Designing a minibinder against a Gilliamella 3-oxoacyl-ACP reductase

A tryptophan on a helix was the bulkiest landmark of the site, which also spanned a strand, several loops and further helices. The target was 3-oxoacyl-ACP reductase from Gilliamella, possibly just one domain of it. All structures here were computed, and every change in binding was a prediction rather than a measurement.

Target sequence: MRNWHFQSSHTLLYSHKWQLSQPLHLELKRHYTRALALELSLSNIQVNAIAPGVIDTPLNAIHNAQDRENLAKMSPMGKIGNPQNIVDAAVYLTQSEFVTGTTMIVDGGSSTGVW

Starting binder, 94 residues: HDLEEELEEEERSLERLARRIRRAARRGPRKDRRVIVIMGYPGDSDDPERRREAFREIFRLIFEKLRELEDVKRDGVYVVNPPNDEIREIRVRR

The two are predicted to dock like this:
């Protein structure tokens, strides 16, 4: 019981804390992104941000199958992101000529609170 | 309390990076265009050290990809990695 419930309780606590903290972290990023974009527009500089969700990287792969499944369930899309998802967003923001001051959320829907 | 401290630390980190971005922006000609991409923050469901490592890996891949692009704006792209207090400029030299 202790090991099973301990693991489940820790997973639920991290997920709950993430849900409570993520909107505040996003608002902070949006604030600084918008402020810098406005300030630097006179210098013809675009400023944008990317807010990634859970990303599985080759060097820090999520090896535990239970942890992977638990993390995938946090996303309405039912999967964990990969680095290419974030690279694609960065490429778009770099190439876009009329986008500044935005925060692009790339998280499989995790921050929407919709399941 | 832990949440408030995490937000305050992120705010201080973002403010430091904002100062560095402003300083870098002042070095370039005003008529030349720059694109700054601020790479965000992974979710808190991960161990903080694993978050930093994931960001370093993603940051490296972004940097490598952007250097390949012939249509990257000529006067530079700054990529900012707040958890690792990192900023890099990608410029095409003549």
């Amino acid at each position: 019981m202790r090991n099973w419930h301990f693991q489940s309780s820790h997973t639920l606590l991290y997920s709950h804390k993430w849900q409570l903290s993520q909107p505040l972290h996003l608002e902070l990023k949006r604030h600084y992104t918008r402020a810098l974009a406005l300030e630097l527009s006179l210098s013809n500089i675009q400023v944008n941000a990317i807010a990634p969700g859970v990303i599985d990287t080759p060097l820090n792969a999520i090896h535990n199958a239970q942890d992977r499944e638990n993390l995938a369930k946090m996303s309405p899309m039912g999967k964990i992101g990969n680095p290419q998802n974030i690279v694609d967003a960065a490429v778009y923001l770099t190439q876009s000529e009329f986008v500044t001051g935005t925060t692009m959320i790339v998280d499989g829907g995790s921050s929407t609170g919709v399941w | 309390h832990d949440l408030e401290e995490e937000l305050e630390e992120e705010e201080r980190s973002l403010e430091r990076l904002a100062r560095r971005i402003r300083r870098a922006a002042r070095r370039g000609p005003r008529k030349d265009r720059r694109v700054i991409v601020i790479m965000g923050y992974p979710g808190d469901s991960d161990d903080p050290e694993r978050r930093r490592e994931a960001f370093r890996e993603i940051f490296r891949l972004i940097f490598e990809k952007l250097r390949e692009l012939e249509d990257v704006k000529r006067d530079g792209v700054y990529v900012v990695n707040p958890p690792n207090d990192e900023i890099r400029e990608i410029r095409v030299r003549r």

The binder's first helix lay along the target's helix from K17 to E39, its first strand paired with the target's N44 to I50, and its second helix covered the target's P83 to T94. Each mutant was made from the running best, initially the starting design, and compared with it.

R34G was predicted to be harmless. This binder strand position lost its side-chain contact with the target's I45 but kept its backbone hydrogen bonds to N44 and Q46, suggesting that the backbone was what mattered here. Like every mutant that merely tied, it was set aside.

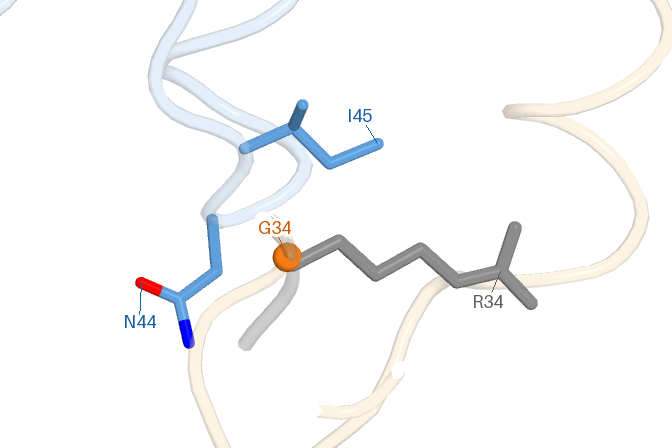
R34G near the target's N44 and I45, with the old side chain gray, the new one orange and target residues blue. Here and below, any dashes link polar atoms that lie close in one sampled model; some don't hold up in repeat predictions, and the text doesn't count them.

V35I, P42L, R50L and F55Y together scored level with the running best. On the strand, I35 met the target's I45 and V47, whereas valine had faced T94. The binder's L42 made a backbone hydrogen bond to the target's Q22 and its Y55 reached P52, but its L50 nearly lost the target's N60. Gains and losses may have cancelled.

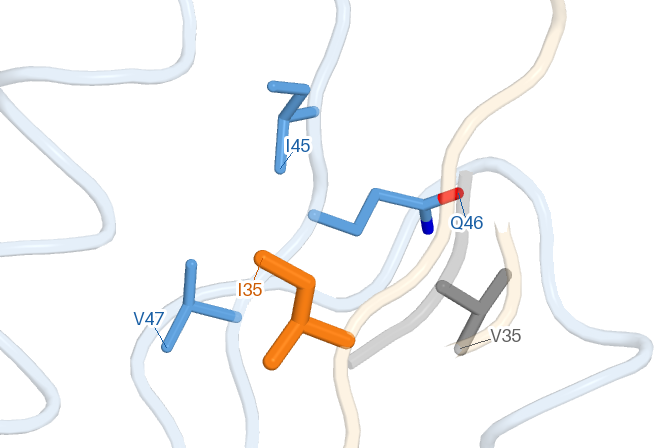
V35I with the target's I45, Q46 and V47, the old binder laid onto the new pose.

E10S made no appreciable difference to the prediction. In the first helix, serine kept the hydrogen bond to the target's H25 but gave up the contact with L28 and the salt bridge to K29, and the pose shifted. That salt bridge appeared dispensable.

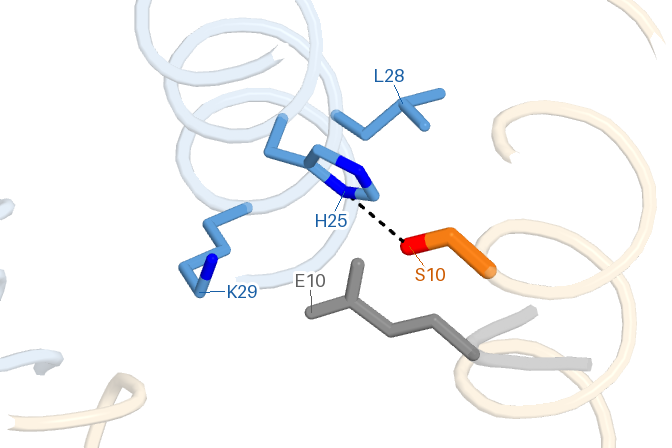
E10S beside the target's H25, L28 and K29.

The combination of E11K, A25G, K31I and D44L was also predicted to be harmless. Lysine lay against the target's Y32 as glutamate had, so that helix contact tolerated a charge reversal. The binder's loop residue 44 traded the target's W18 for its I62, while positions 25 and 31 had little contact before or after.

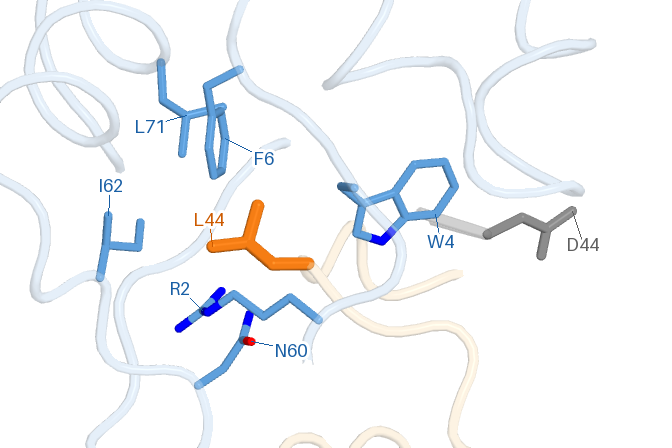
D44L with the target's W4, F6, N60 and I62, the old binder laid onto the new pose.

A mutant carrying R34Q, G43L, D44N and D71G scored above the running best. In the loop after the binder's first strand, glycine had only grazed the target's W18. Leucine now nestled among W18, Q22, G53 and V54, and its backbone hydrogen-bonded to G53. Next door, asparagine exchanged the aspartate's W18 contact for a hydrogen bond to the backbone of the target's I55. The binder's Q34 retained the strand pairing, and position 71 stayed off the interface. Filling a partly hydrophobic space with leucine was a plausible source of the gain, though no substitution was tested alone. All four were carried forward.

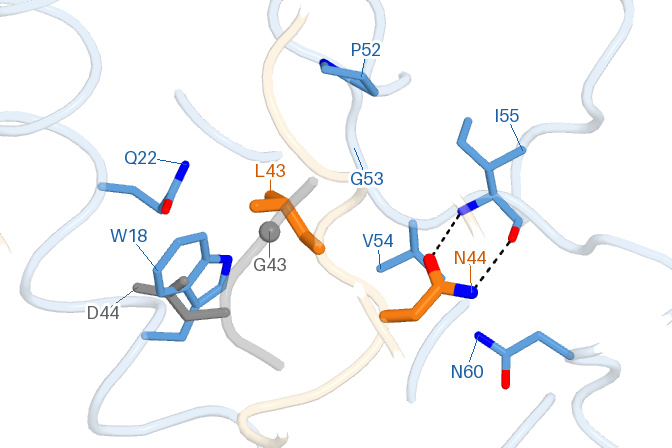
G43L and D44N among the target's W18, Q22, G53, V54 and I55.

L69V scored about the same as this new running best. The shorter side chain, in a loop after the second helix, drew back from the target's V91, a contact that seemed to contribute little.

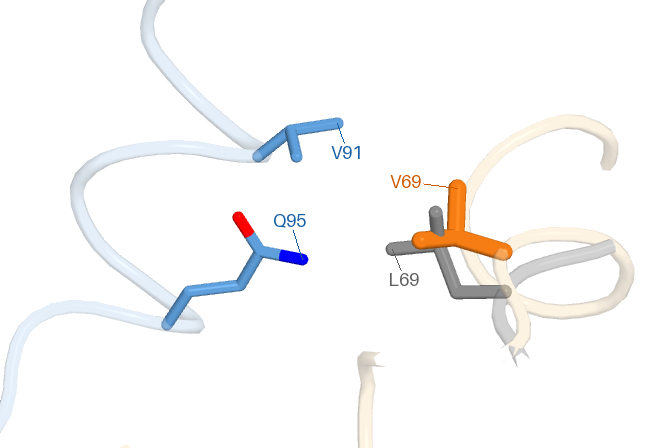
L69V near the target's V91 and Q95.

Together, P42N, N44R, D46H and L66F were predicted to be harmful. The binder's positions 42 and 44 both let go of the target's I55, the arginine reaching L71 instead. Histidine touched the target's Y14 but lacked the aspartate's hydrogen bond to the W18 backbone. Phenylalanine preserved the leucine's contacts with the target's V91 and T94, so the loop was the likelier source of trouble.

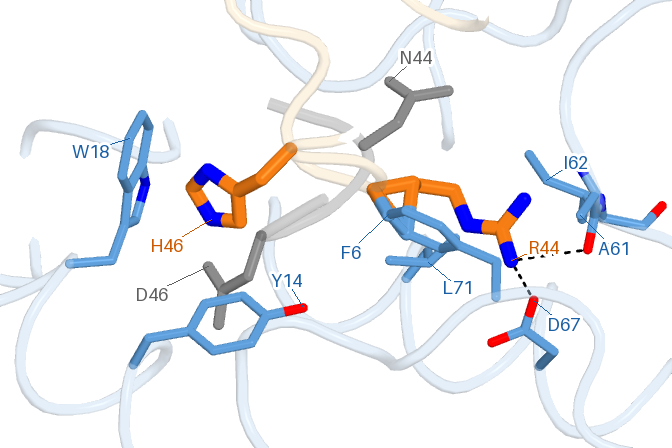
N44R and D46H with the target's Y14, W18, I62 and L71.

E10D, Q34S, I36V and I58V left the prediction essentially unchanged. Aspartate still hydrogen-bonded to the target's H25 without bridging to K29, and serine maintained the strand pairing. The binder's V36 kept the target's V47 but lost I45, and its V58 kept I86 but lost I55 and T57. Modest shortening was evidently tolerated at these positions.

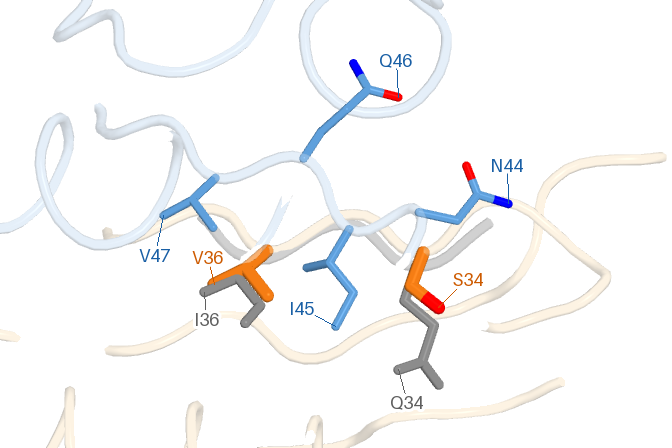
I36V and Q34S along the target's N44, I45, Q46 and V47.

With A25Y, M39I, L43M and R74N, the mutant scored neither above nor below the running best. The binder's Y25, I39 and N74 gained contacts with the target's I45, I50 and T94, respectively. Methionine at 43 held on to the target's W18 and the backbone bond to G53, but lost Q22 and V54. The tie could have concealed opposing effects.

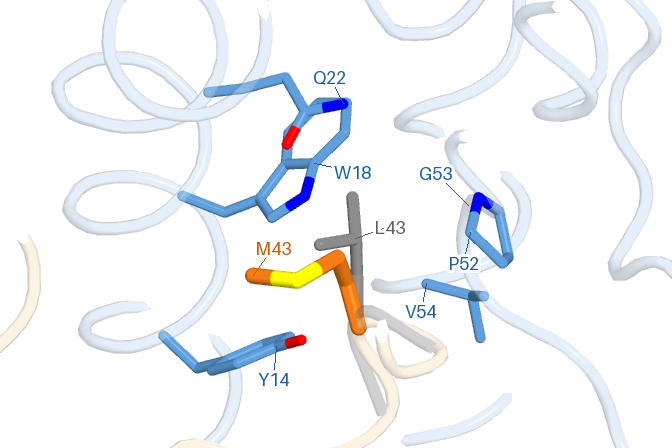
L43M among the target's Y14, W18, Q22, G53 and V54.

On its own, I36V was predicted to be harmless. Valine again lost the target's I45 while keeping V47 and the backbone bonds to Q46 and N48. Both side chains branch at the beta carbon, which favors strands and may explain the easy exchange.

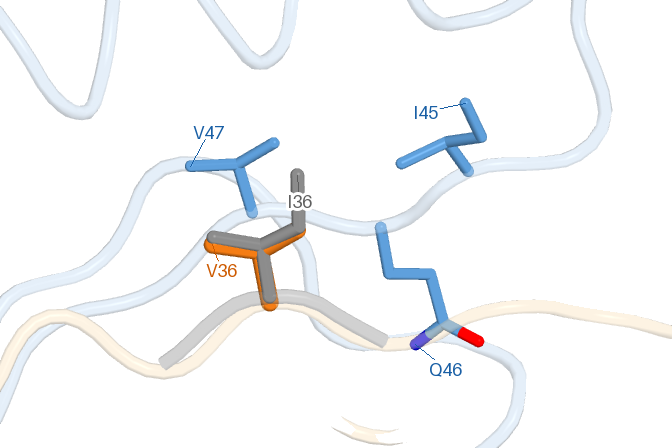
I36V opposite the target's I45, Q46 and V47.

E10A, I36M, Y41F and R51L together scored below the running best. The pose shifted, and the binder's residue 36 lost its backbone bonds to the target's Q46 and N48, with methionine lying against I50, A90, L93 and T94 instead. Alanine could not hydrogen-bond to the target's H25, the binder's L51 lost W18, and its F41 settled against P52. Disturbed strand pairing was one reasonable explanation, but the blame could not be apportioned.

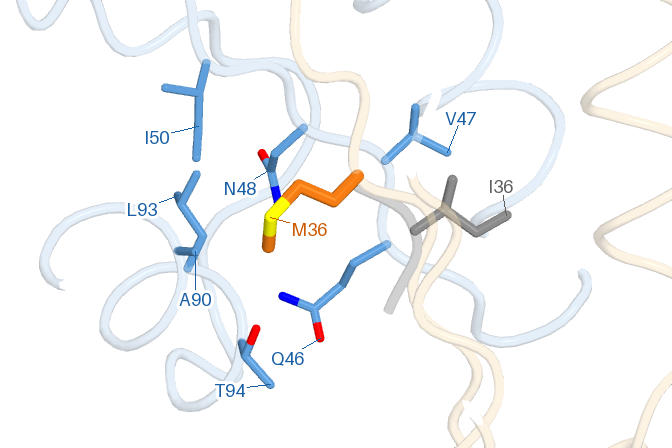
I36M with the target's Q46, N48, I50, A90, L93 and T94.

The set E15F, I21V, D46Q and E57V came out even. Glutamine in the binder's loop formed hydrogen bonds to the target's L13 and S15 in place of one to W18. Meanwhile, the binder's F15 still touched the target's Y32 but could not hydrogen-bond to it, and its V57 kept T57 while losing P58 and L59. Valine at 21 stayed on the target's L40. New polar contacts may simply have replaced old ones.

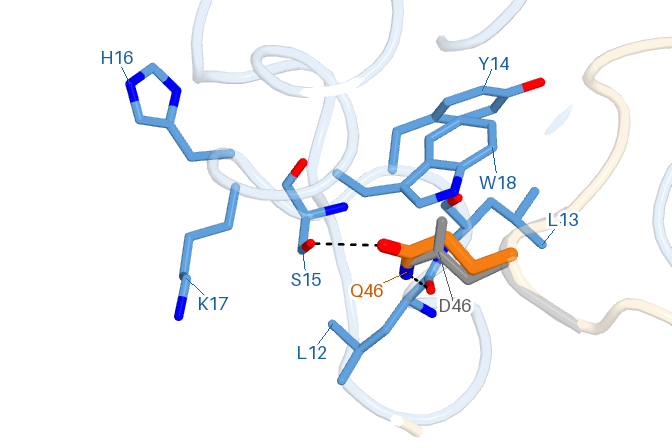
D46Q beside the target's L13, Y14, S15 and W18.

M39I alone was predicted to be helpful, and it joined the running best. Methionine on the binder's first strand had only brushed the target's I50, P52 and I86, whereas isoleucine rested firmly on I50. A stiffer, strand-favoring side chain probably suited this hydrophobic spot. The same substitution had appeared in an earlier tie, where its companions may have masked the benefit.

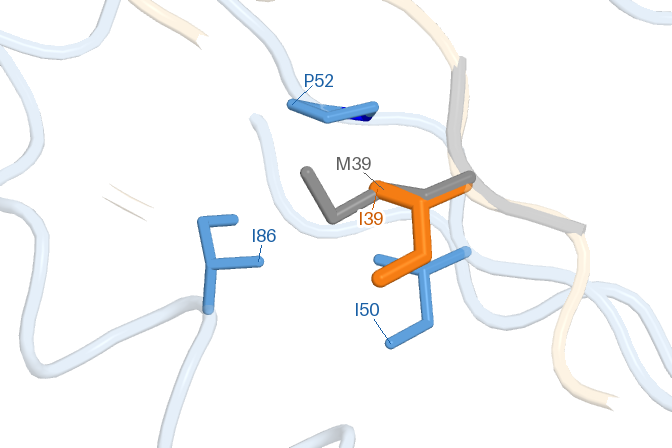
M39I near the target's I50, P52 and I86.

I38L scored below the updated running best. Leucine kept the backbone bonds to the target's N48 and I50 and the contact with A49, so the contacts did not explain the drop. Losing beta branching within the strand was one possibility.

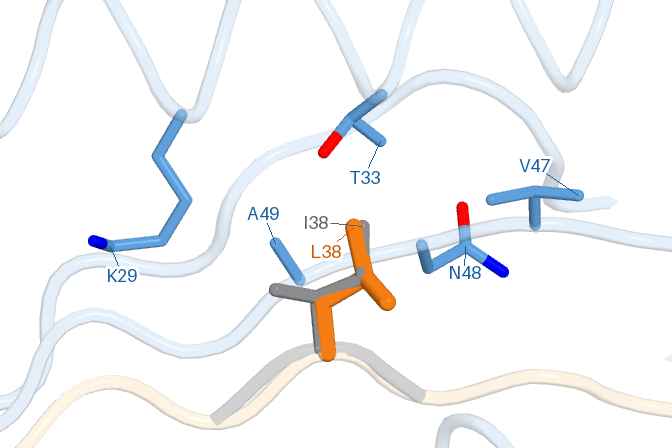
I38L beside the target's V47, N48 and A49.

The prediction for E11Y, G40D, R50L and E57Q was a harmful one. Tyrosine preserved the contacts with the target's L28 and Y32, and aspartate even added a salt bridge to K29. On the second helix, however, the binder's L50 lost the hydrogen bonds to the target's N60, and its Q57 lost the one to the L59 backbone. Each position had been changed before in a tie, so losing both anchors at once, or replacing the compact G40, may have been responsible.

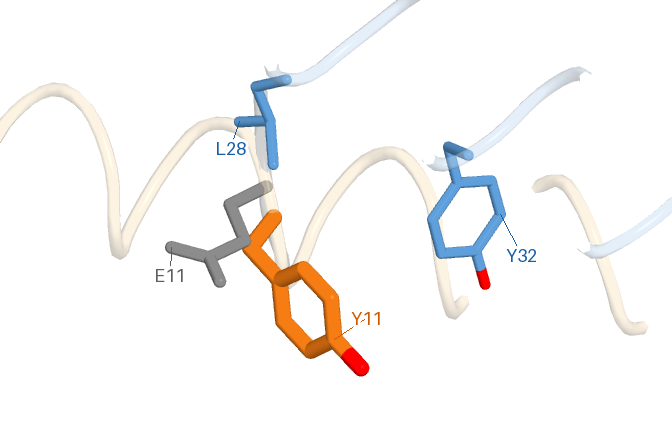
E11Y against the target's L28 and Y32.

E15D, R30E, L43F and E57M likewise scored below the running best. Phenylalanine at binder position 43 lost the target's W18, Q22 and V54 and the backbone bond to G53, perhaps because a rigid ring could not fit where leucine and methionine had. The binder's E30 lost its backbone bonds to the target's S43 and N44, and its M57 lost the one to L59, while its D15 stayed bonded to Y32. Any of these losses could have contributed.

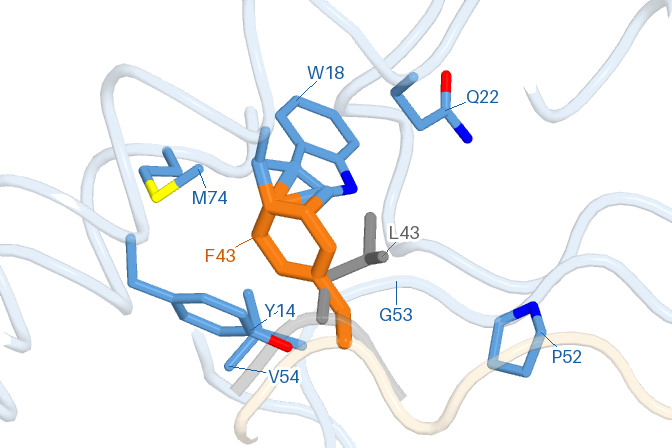
L43F with the target's Y14, W18, Q22, G53 and V54.

L14F was predicted to be harmful. The ring kept the first helix's contacts with the target's L28 and Y32 and added K29. Farther away, the binder's R30 lost its bonds to the target's S43 and N44, and its I39 lost I50. Extra bulk between the helices may have pushed the binder out of its best fit.

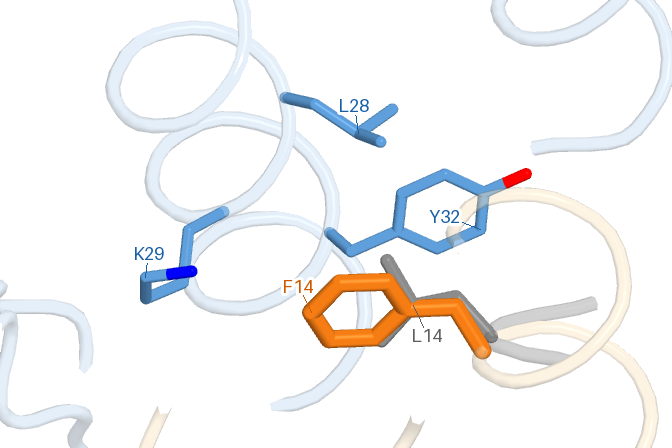
L14F against the target's L28, K29 and Y32.

The overall best design therefore carried R34Q, M39I, G43L, D44N and D71G. It scored far above the start, and its interface was predicted with confidence.

Final binder: HDLEEELEEEERSLERLARRIRRAARRGPRKDRQVIVIIGYPLNSDDPERRREAFREIFRLIFEKLRELEGVKRDGVYVVNPPNDEIREIRVRR

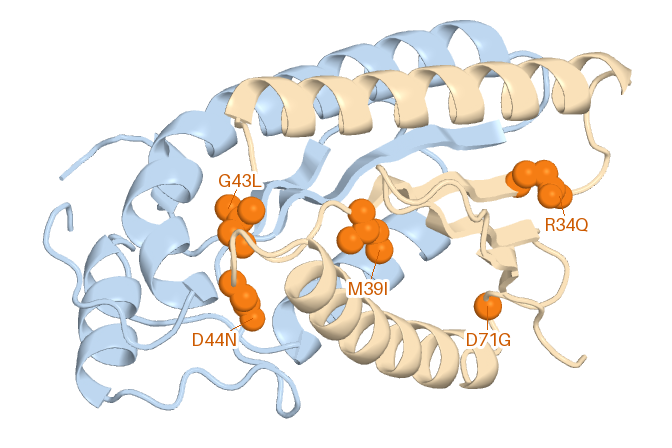
The final complex, with the target pale blue, the binder pale orange and side chains that differ from the start as orange spheres.

For this target, the predictions favored a binder strand paired with the target's N44 to I50, with beta-branched hydrophobic side chains at binder positions 36, 38 and 39. In the following loop, they favored leucine at 43 against the target's W18 and V54, with asparagine at 44 bonding to the I55 backbone. The first helix did better with leucine than phenylalanine at 14, facing the target's L28 and Y32. The second helix offered hydrophobic residues to the target's P83 to T94 surface, and R50 and E57 to its N60 and L59. Binder positions 34 and 69 were forgiving, and the salt bridge from position 10 was optional. The changes to avoid were leucine at 38 and phenylalanine at 14 and, less certainly, a ring at 43 or anything that unsettled the strand pairing or the loop's hold on the target's I55.